# A nanobody against a death-on-curing toxin

This site asks a binder to satisfy three kinds of chemistry at once. It has greasy side chains to cover, a strand whose backbone offers hydrogen bonds, and acidic residues that are costly to strip of water. The target is a type II toxin-antitoxin system death-on-curing family toxin from a Chloroflexota bacterium, and the binder is a nanobody (VHH).

Target: MTPMRRFPSIETVIQVHADLISQFGGVPGIRDAEALESALLRPWVGDYDGIAAEAAALMEGLFHYRPFYDGNKRTATAIGEIFLQGNGYFIAVDDIFDAFYFFVQ

Starting nanobody: QVQLVESGGGLVQVGGSLRLSCVVSGSIFSISDVGWYRQAPGKRREMVADILPNGATIYAGSVKGRFTISRDNAKKTSYLQMNNVKPEDTGVYYCRLTKKPSYWGQGTQVTVSS

Predicted structure:
Amino acid sequence: MTPMRRFPSIETVIQVHADLISQFGGVPGIRDAEALESALLRPWVGDYDGIAAEAAALMEGLFHYRPFYDGNKRTATAIGEIFLQGNGYFIAVDDIFDAFYFFVQ
Amino acid sequence: QVQLVESGGGLVQVGGSLRLSCVVSGSIFSISDVGWYRQAPGKRREMVADILPNGATIYAGSVKGRFTISRDNAKKTSYLQMNNVKPEDTGVYYCRLTKKPSYWGQGTQVTVSS
Repeated sequence: MTPMRRFPSIETVIQVHADLISQFGGVPGIRDAEALESALLRPWVGDYDGIAAEAAALMEGLFHYRPFYDGNKRTATAIGEIFLQGNGYFIAVDDIFDAFYFFVQ
Repeated sequence: QVQLVESGGGLVQVGGSLRLSCVVSGSIFSISDVGWYRQAPGKRREMVADILPNGATIYAGSVKGRFTISRDNAKKTSYLQMNNVKPEDTGVYYCRLTKKPSYWGQGTQVTVSS
């Protein structure tokens, strides 16, 4: 019944976060595992119509629910891009960090 | 009572350019994503570009660097600039407002010839 979307796994999100912390610094680790699960389920269980709305829902959850101690903004941005690219789409910006401001209100 | 009208389709040579327009009646335009979709014969309708109310843009990989989506909220119009067109760009192009329910235009034919 669900669309043929490819969603990033929780393991992928955790690894991407760890990589970003290693690269940019900050306190590693999951602050709230239930918040992380809720953020990843948001585009799946929510009533979102279209891949852009699904990406925004995913990014907003990862940013606003604060599942990690640090790096939630960078992780949200990276995971939003991975989600779009995994489904054959991309955000047209030179700096992926700037893409965050297009999706998250 | 929301209506979308595409225009600007036609015949274009391989490597050429074409600009499609989608004029929307209704105030919902400024708070909606505008998507451009295309459908080739025997294929599923696919999104080629989407532009959010705040101006963010998303593209299919197949049109990377060749298509540019834009919107003019004052004119309630979205544009799809198609550059360096290829034969695989041939199809009926539709604009869509992504809301519940979604609103679709009637489509405009684009034919790329060699």

All structures and binding outcomes here are computed predictions, not measurements. Numbering runs sequentially along each chain and follows no antibody scheme.

In the starting model, binder M47, I58 and A60 gather around target Y89, while binder L52 and I58 touch target F103. The backbones of binder T57, Y59 and G61 hydrogen bond to those of target A92, F90 and G88, respectively. CDR3 reaches target D47 and D49.

Every mutation is in the binder. Each mutant is made from, and compared with, the reference, meaning the best design so far.

## CDR2 and the charges of CDR3

The mutant A56->S + K100->N + P101->K ranks far lower than the starting design. Binder A56 and P101 have no steady contacts, but K100 forms a salt bridge with target D47, which neutral asparagine cannot reproduce. Replacing proline also frees the CDR3 backbone. The mutant has no reliable pose, and the three effects cannot be separated.

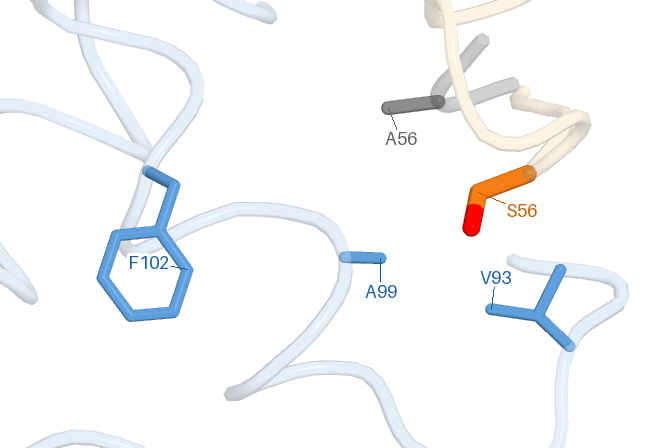
A56->S near target V93, A99 and F102, with the old side chain gray, the new one orange and target residues blue. Dashes in these pictures mark polar contacts in a single prediction; a bond that most other predictions lack is treated as absent in the text.

L52->P, in CDR2, is predicted to impair binding. The leucine rests against target F103, whereas the proline mutant cannot be placed with confidence. Proline has less reach and restricts the backbone, and either could disturb this hydrophobic contact.

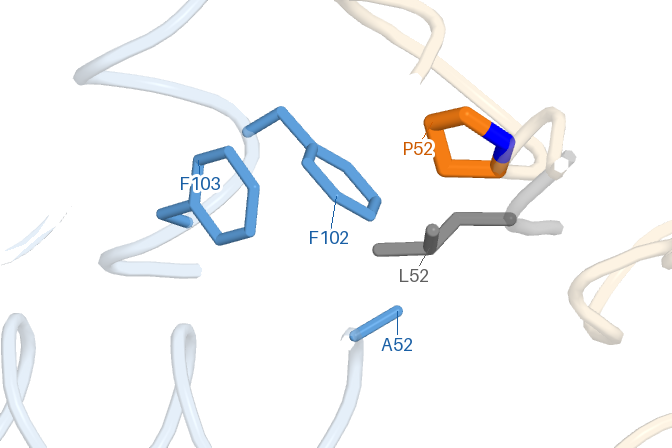
L52->P with target A52, F102 and F103.

I58->V, also in CDR2, ranks lower. The isoleucine lies against target Y89 and F103. Valine keeps the branched shape but is one carbon shorter, so it may fill this space less well, although no dependable pose is available to show it.

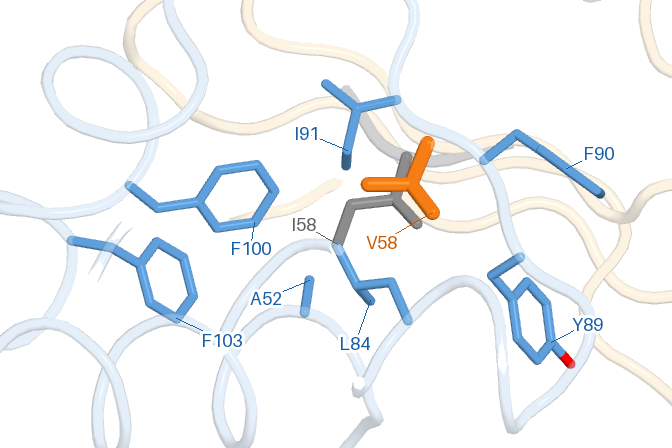
I58->V among target residues including Y89, I91, F100 and F103.

R96->N, in CDR3, is expected to reduce affinity sharply. The arginine forms a salt bridge with target D49, and without it the binder's placement becomes uncertain. Asparagine is short and uncharged, which suggests that this aspartate needs a positive partner with enough reach. The starting design remains the reference.

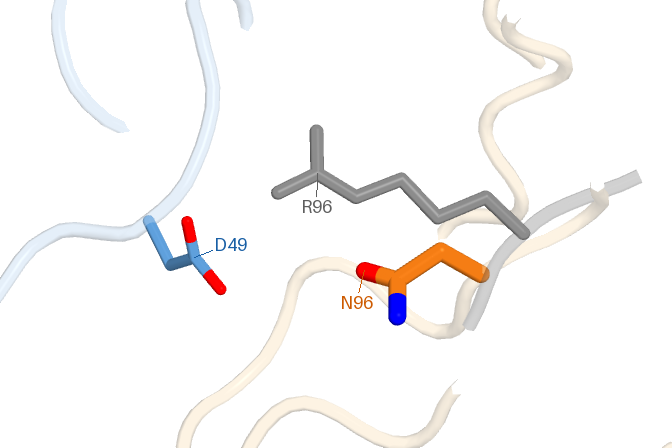
R96->N opposite target D49.

## CDR1 and the hydrophobic patch

I31->T, in CDR1, is predicted to improve binding and becomes the reference. Neither side chain makes steady contact with the target, so the effect appears indirect. Elsewhere, binder D33 gains contact with target F103, binder L52 meets target F100, and binder N54 moves from target F102 to A99. The smaller, polar threonine may let the loops settle differently against these helical and neighboring residues.

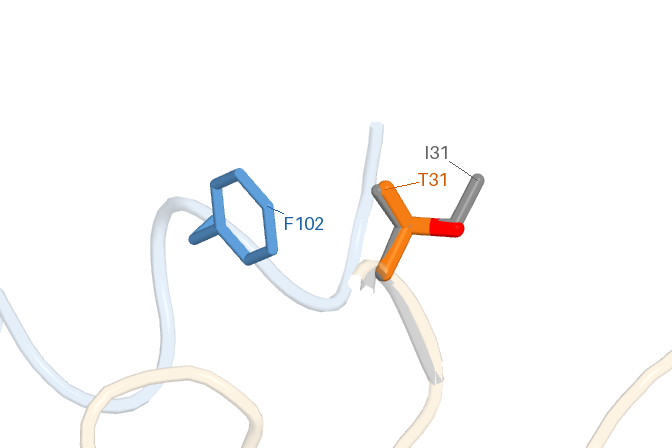
I31->T near target F102, with the old binder superposed on the new pose.

On this background, I58->V ranks lower. The isoleucine now touches target Y89, I91 and F100, and valine loses I91. A new contact between binder A56 and target A99 apparently does not compensate. One carbon can matter when a side chain spans several hydrophobic neighbors.

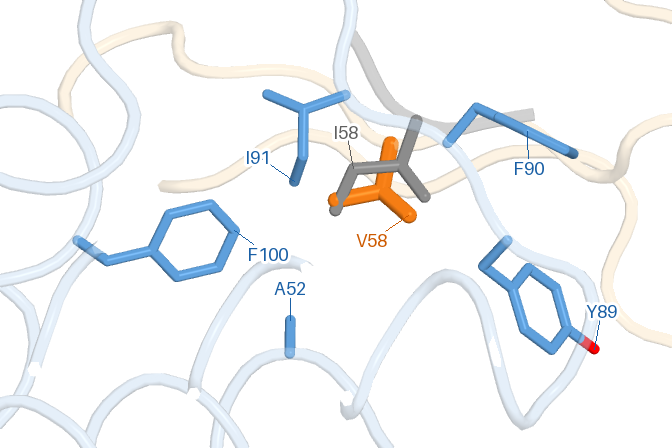
I58->V with target A52, Y89, F90, I91 and F100.

A56->G leaves predicted binding about the same, and the reference stays. This CDR2 alanine only grazes target I91, V93 and A99, and glycine grazes V93 alone, so the methyl group seems to contribute little. Binder R96 gains a hydrogen bond to the backbone of target D49, with no evident net benefit.

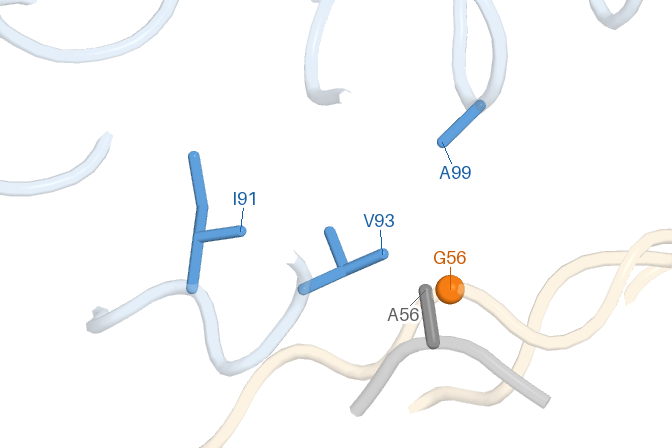
A56->G beside target I91, V93 and A99.

## Around target D49 and the strand

D50->Y, in CDR2, ranks much lower. The aspartate makes only slight contact with target A52, in a helix, and the tyrosine mutant has no trustworthy pose. A light contact need not mean spare room: the ring may crowd the interface, or the aspartate may help organize the binder itself.

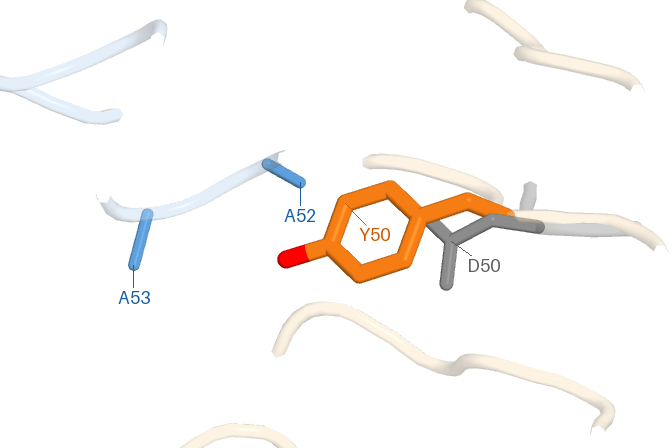
D50->Y facing target A52 and A53.

R96->K is expected to enhance affinity and joins T31 in the reference. Lysine keeps the salt bridge with target D49 and also hydrogen bonds to its backbone. Arginine makes that same bond in the A56->G mutant, however, so the bond alone is a weak explanation. Both residues supply the charge that asparagine lacks, and lysine's smaller tip may simply fit better.

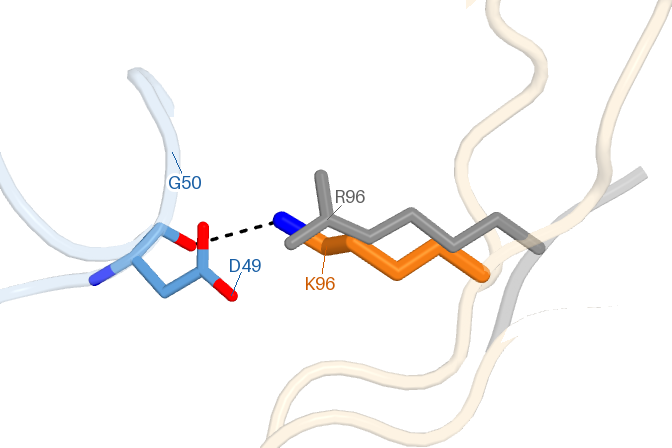
R96->K with target D49 and G50.

Y59->N, in CDR2, ranks about level with the reference and is not kept. Both residues pair their backbone with that of target F90, in the strand, and binder I58 adds a contact with target A52. A main-chain hydrogen bond needs no particular side chain, which probably explains why the ring is dispensable.

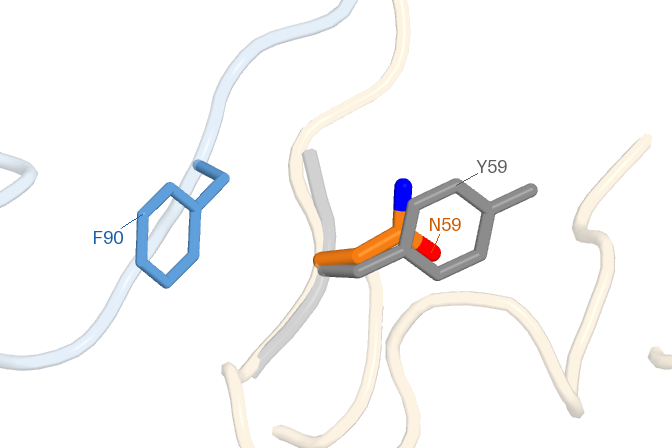
Y59->N alongside target F90.

N54->G + K96->R + T98->L is predicted to impair binding severely. Glycine gives up the contact of binder N54 with target A99. Arginine keeps both the salt bridge and the backbone bond to target D49, leucine adds target A53 to the threonine's contact with F103, and binder K100 gains contact with target D47. These contacts do not explain so large a fall. Restoring arginine undoes an earlier gain, but its share is unknown.

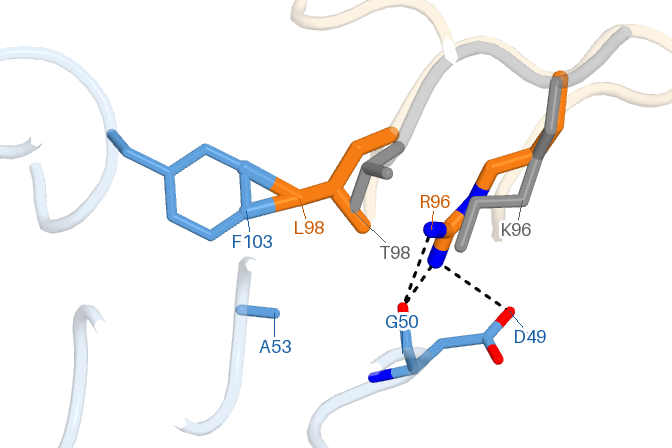
K96->R and T98->L with target D49, G50, A53 and F103.

With K96 in place, I58->V is expected to reduce affinity. Of the isoleucine's partners, target Y89, I91 and F100, valine retains only Y89. The same outcome across different backgrounds strengthens the inference that this pocket needs the longer side chain.

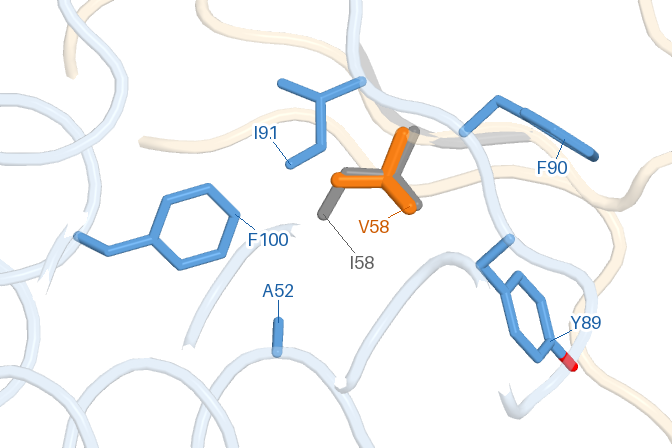
I58->V amid target A52, Y89, F90, I91 and F100.

T57->L, in CDR2, ranks lower. Threonine and leucine both just brush target F90, I91 and A92, so the contacts offer no explanation. Threonine's branching next to the backbone suits an extended strand, but any role for that here is conjecture.

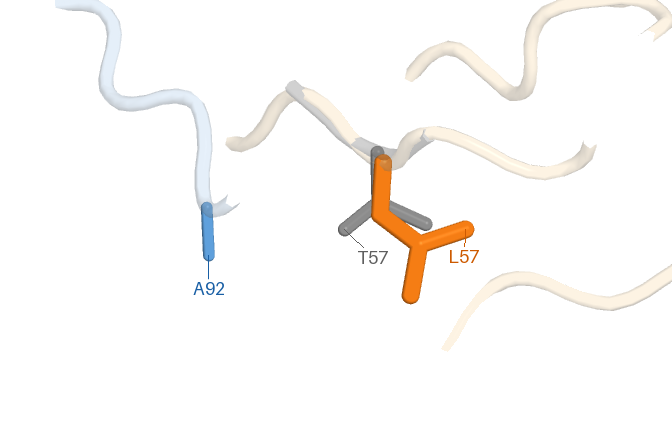
T57->L next to target A92.

## Across the CDR2 face and its CDR neighbors

D50->W + N54->I + T57->L ranks far below the reference. The original residues lightly touch target A52, rest on target A99 and skim the target strand, respectively, while the mutant finds no convincing pose. Tryptophan may crowd position 50 as tyrosine might, and T57->L is already unfavorable alone. The effect of N54->I cannot be isolated.

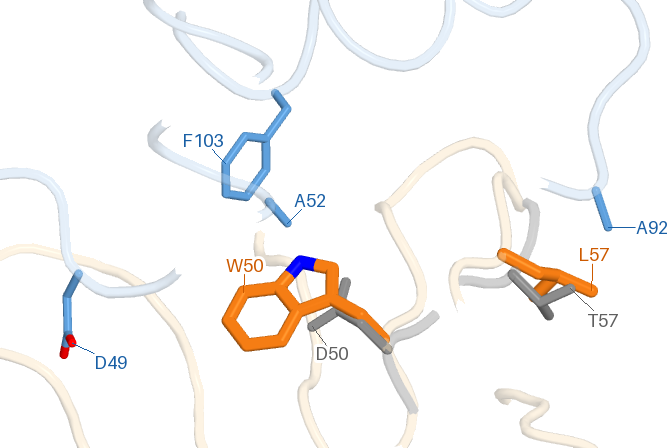
T57->L and D50->W with target D49, A52, A92 and F103.

L52->I + Y59->F + K100->Q is expected to reduce affinity greatly. Isoleucine keeps target F100 but trades A99 for F103, and phenylalanine preserves the backbone bond with target F90. The lysine only skims target Y48, whereas glutamine hydrogen bonds to the backbone of target D47. Binder N54 also gains a bond to the backbone of target A99, and binder I58 a contact with target A52. Altered branching or lost charge could be responsible, but the contacts do not identify a cause.

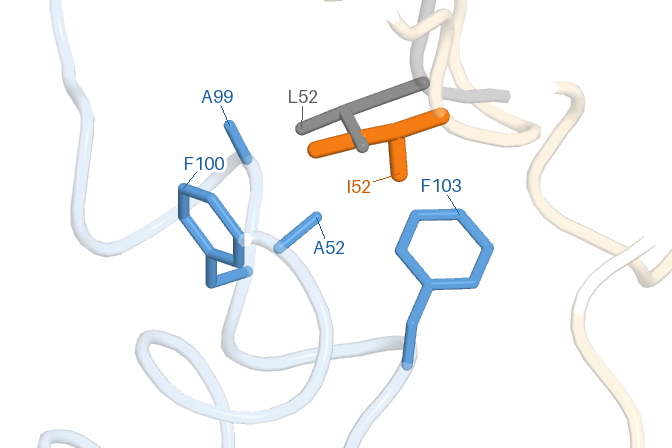
L52->I with target A52, A99, F100 and F103.

I28->T + N54->G + Y59->L is predicted to improve binding, and all three mutations enter the reference. Position 28, in CDR1, has no steady contact before or after, and glycine loses the asparagine's contact with target A99. Leucine keeps the backbone bond with target F90 and now also packs against that residue, while binder I58 gains target A52. The leucine packing is a plausible contributor, but no single mutation can be credited. N54->G has appeared in both a lower-ranked and a higher-ranked mutant, so its own effect is unresolved.

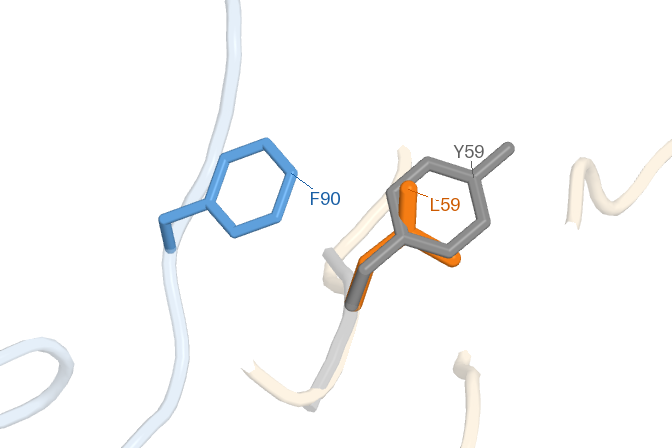
Y59->L beside target F90.

I58->K + T98->P + K100->R ranks lower, and the binder adopts a different pose. The isoleucine contacts target A52, Y89, I91 and F100, whereas lysine lies against G88 and Y89 and hydrogen bonds to the backbone of N87. Positions 98 and 100 go from marginal contacts to firmer ones: proline meets target D49 and G50, and arginine bonds to the backbone of target D47 and forms a salt bridge with D49. These gains may fail to repay the lost hydrophobic packing, though the mutations are not tested separately.

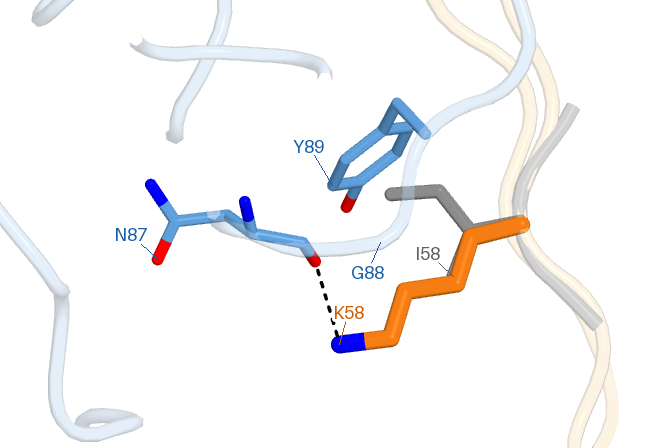
I58->K with target N87, G88 and Y89, the old binder overlaid on the new pose.

T57->M makes little difference to predicted affinity and is not carried forward. Where threonine has only glancing contacts with target F90, I91 and A92, methionine makes a backbone hydrogen bond with A92. Since methionine is tolerated and leucine is not, the position seems to respond to shape more than to hydrophobicity.

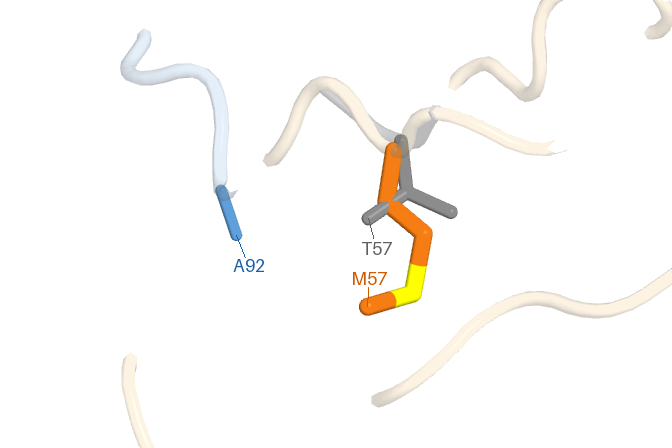
T57->M near target A92.

## The interface as a whole

The best design carries I28->T + I31->T + N54->G + Y59->L + R96->K. It ranks far higher than the start, and its interface is modelled with confidence.

Final nanobody: QVQLVESGGGLVQVGGSLRLSCVVSGSTFSTSDVGWYRQAPGKRREMVADILPGGATILAGSVKGRFTISRDNAKKTSYLQMNNVKPEDTGVYYCKLTKKPSYWGQGTQVTVSS

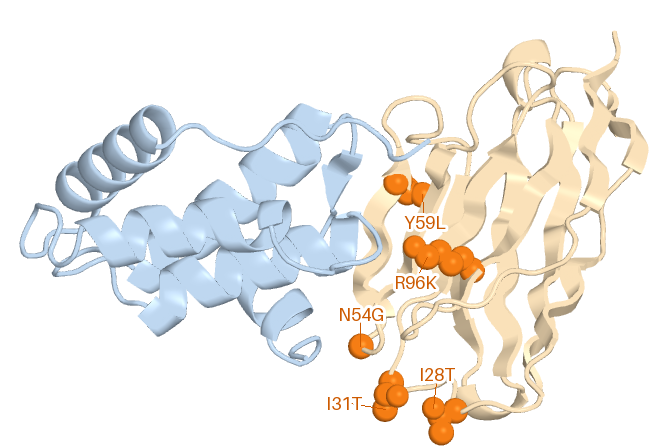
The final complex, with the target pale blue, the binder pale orange and the side chains that differ from the start as orange spheres.

The predictions favor a closely fitted hydrophobic center. Binder I58 spans target A52, Y89, I91 and F100, and binder L52 covers target A99 and F100. Around them, framework residues M47 and A60 meet target Y89, while binder D33 and P53 meet target F103.

Along the target strand, the favored design pairs backbones, binder L59 with target F90 and binder G61 with target G88. Position 59 tolerates varied side chains, with leucine joining binder K64 against F90. Target D49 calls for a positive charge at binder position 96, preferably lysine, alongside a hydrogen bond from binder S102. Threonine is preferred to isoleucine at binder position 31, despite making no steady contact.

In the binder, the predictions argue against shortening I58, removing the charge at 96, or placing proline at 52, leucine at 57 or a large aromatic ring at 50. They favor keeping the hydrophobic fit and the D49 salt bridge over collecting extra contacts at the edges.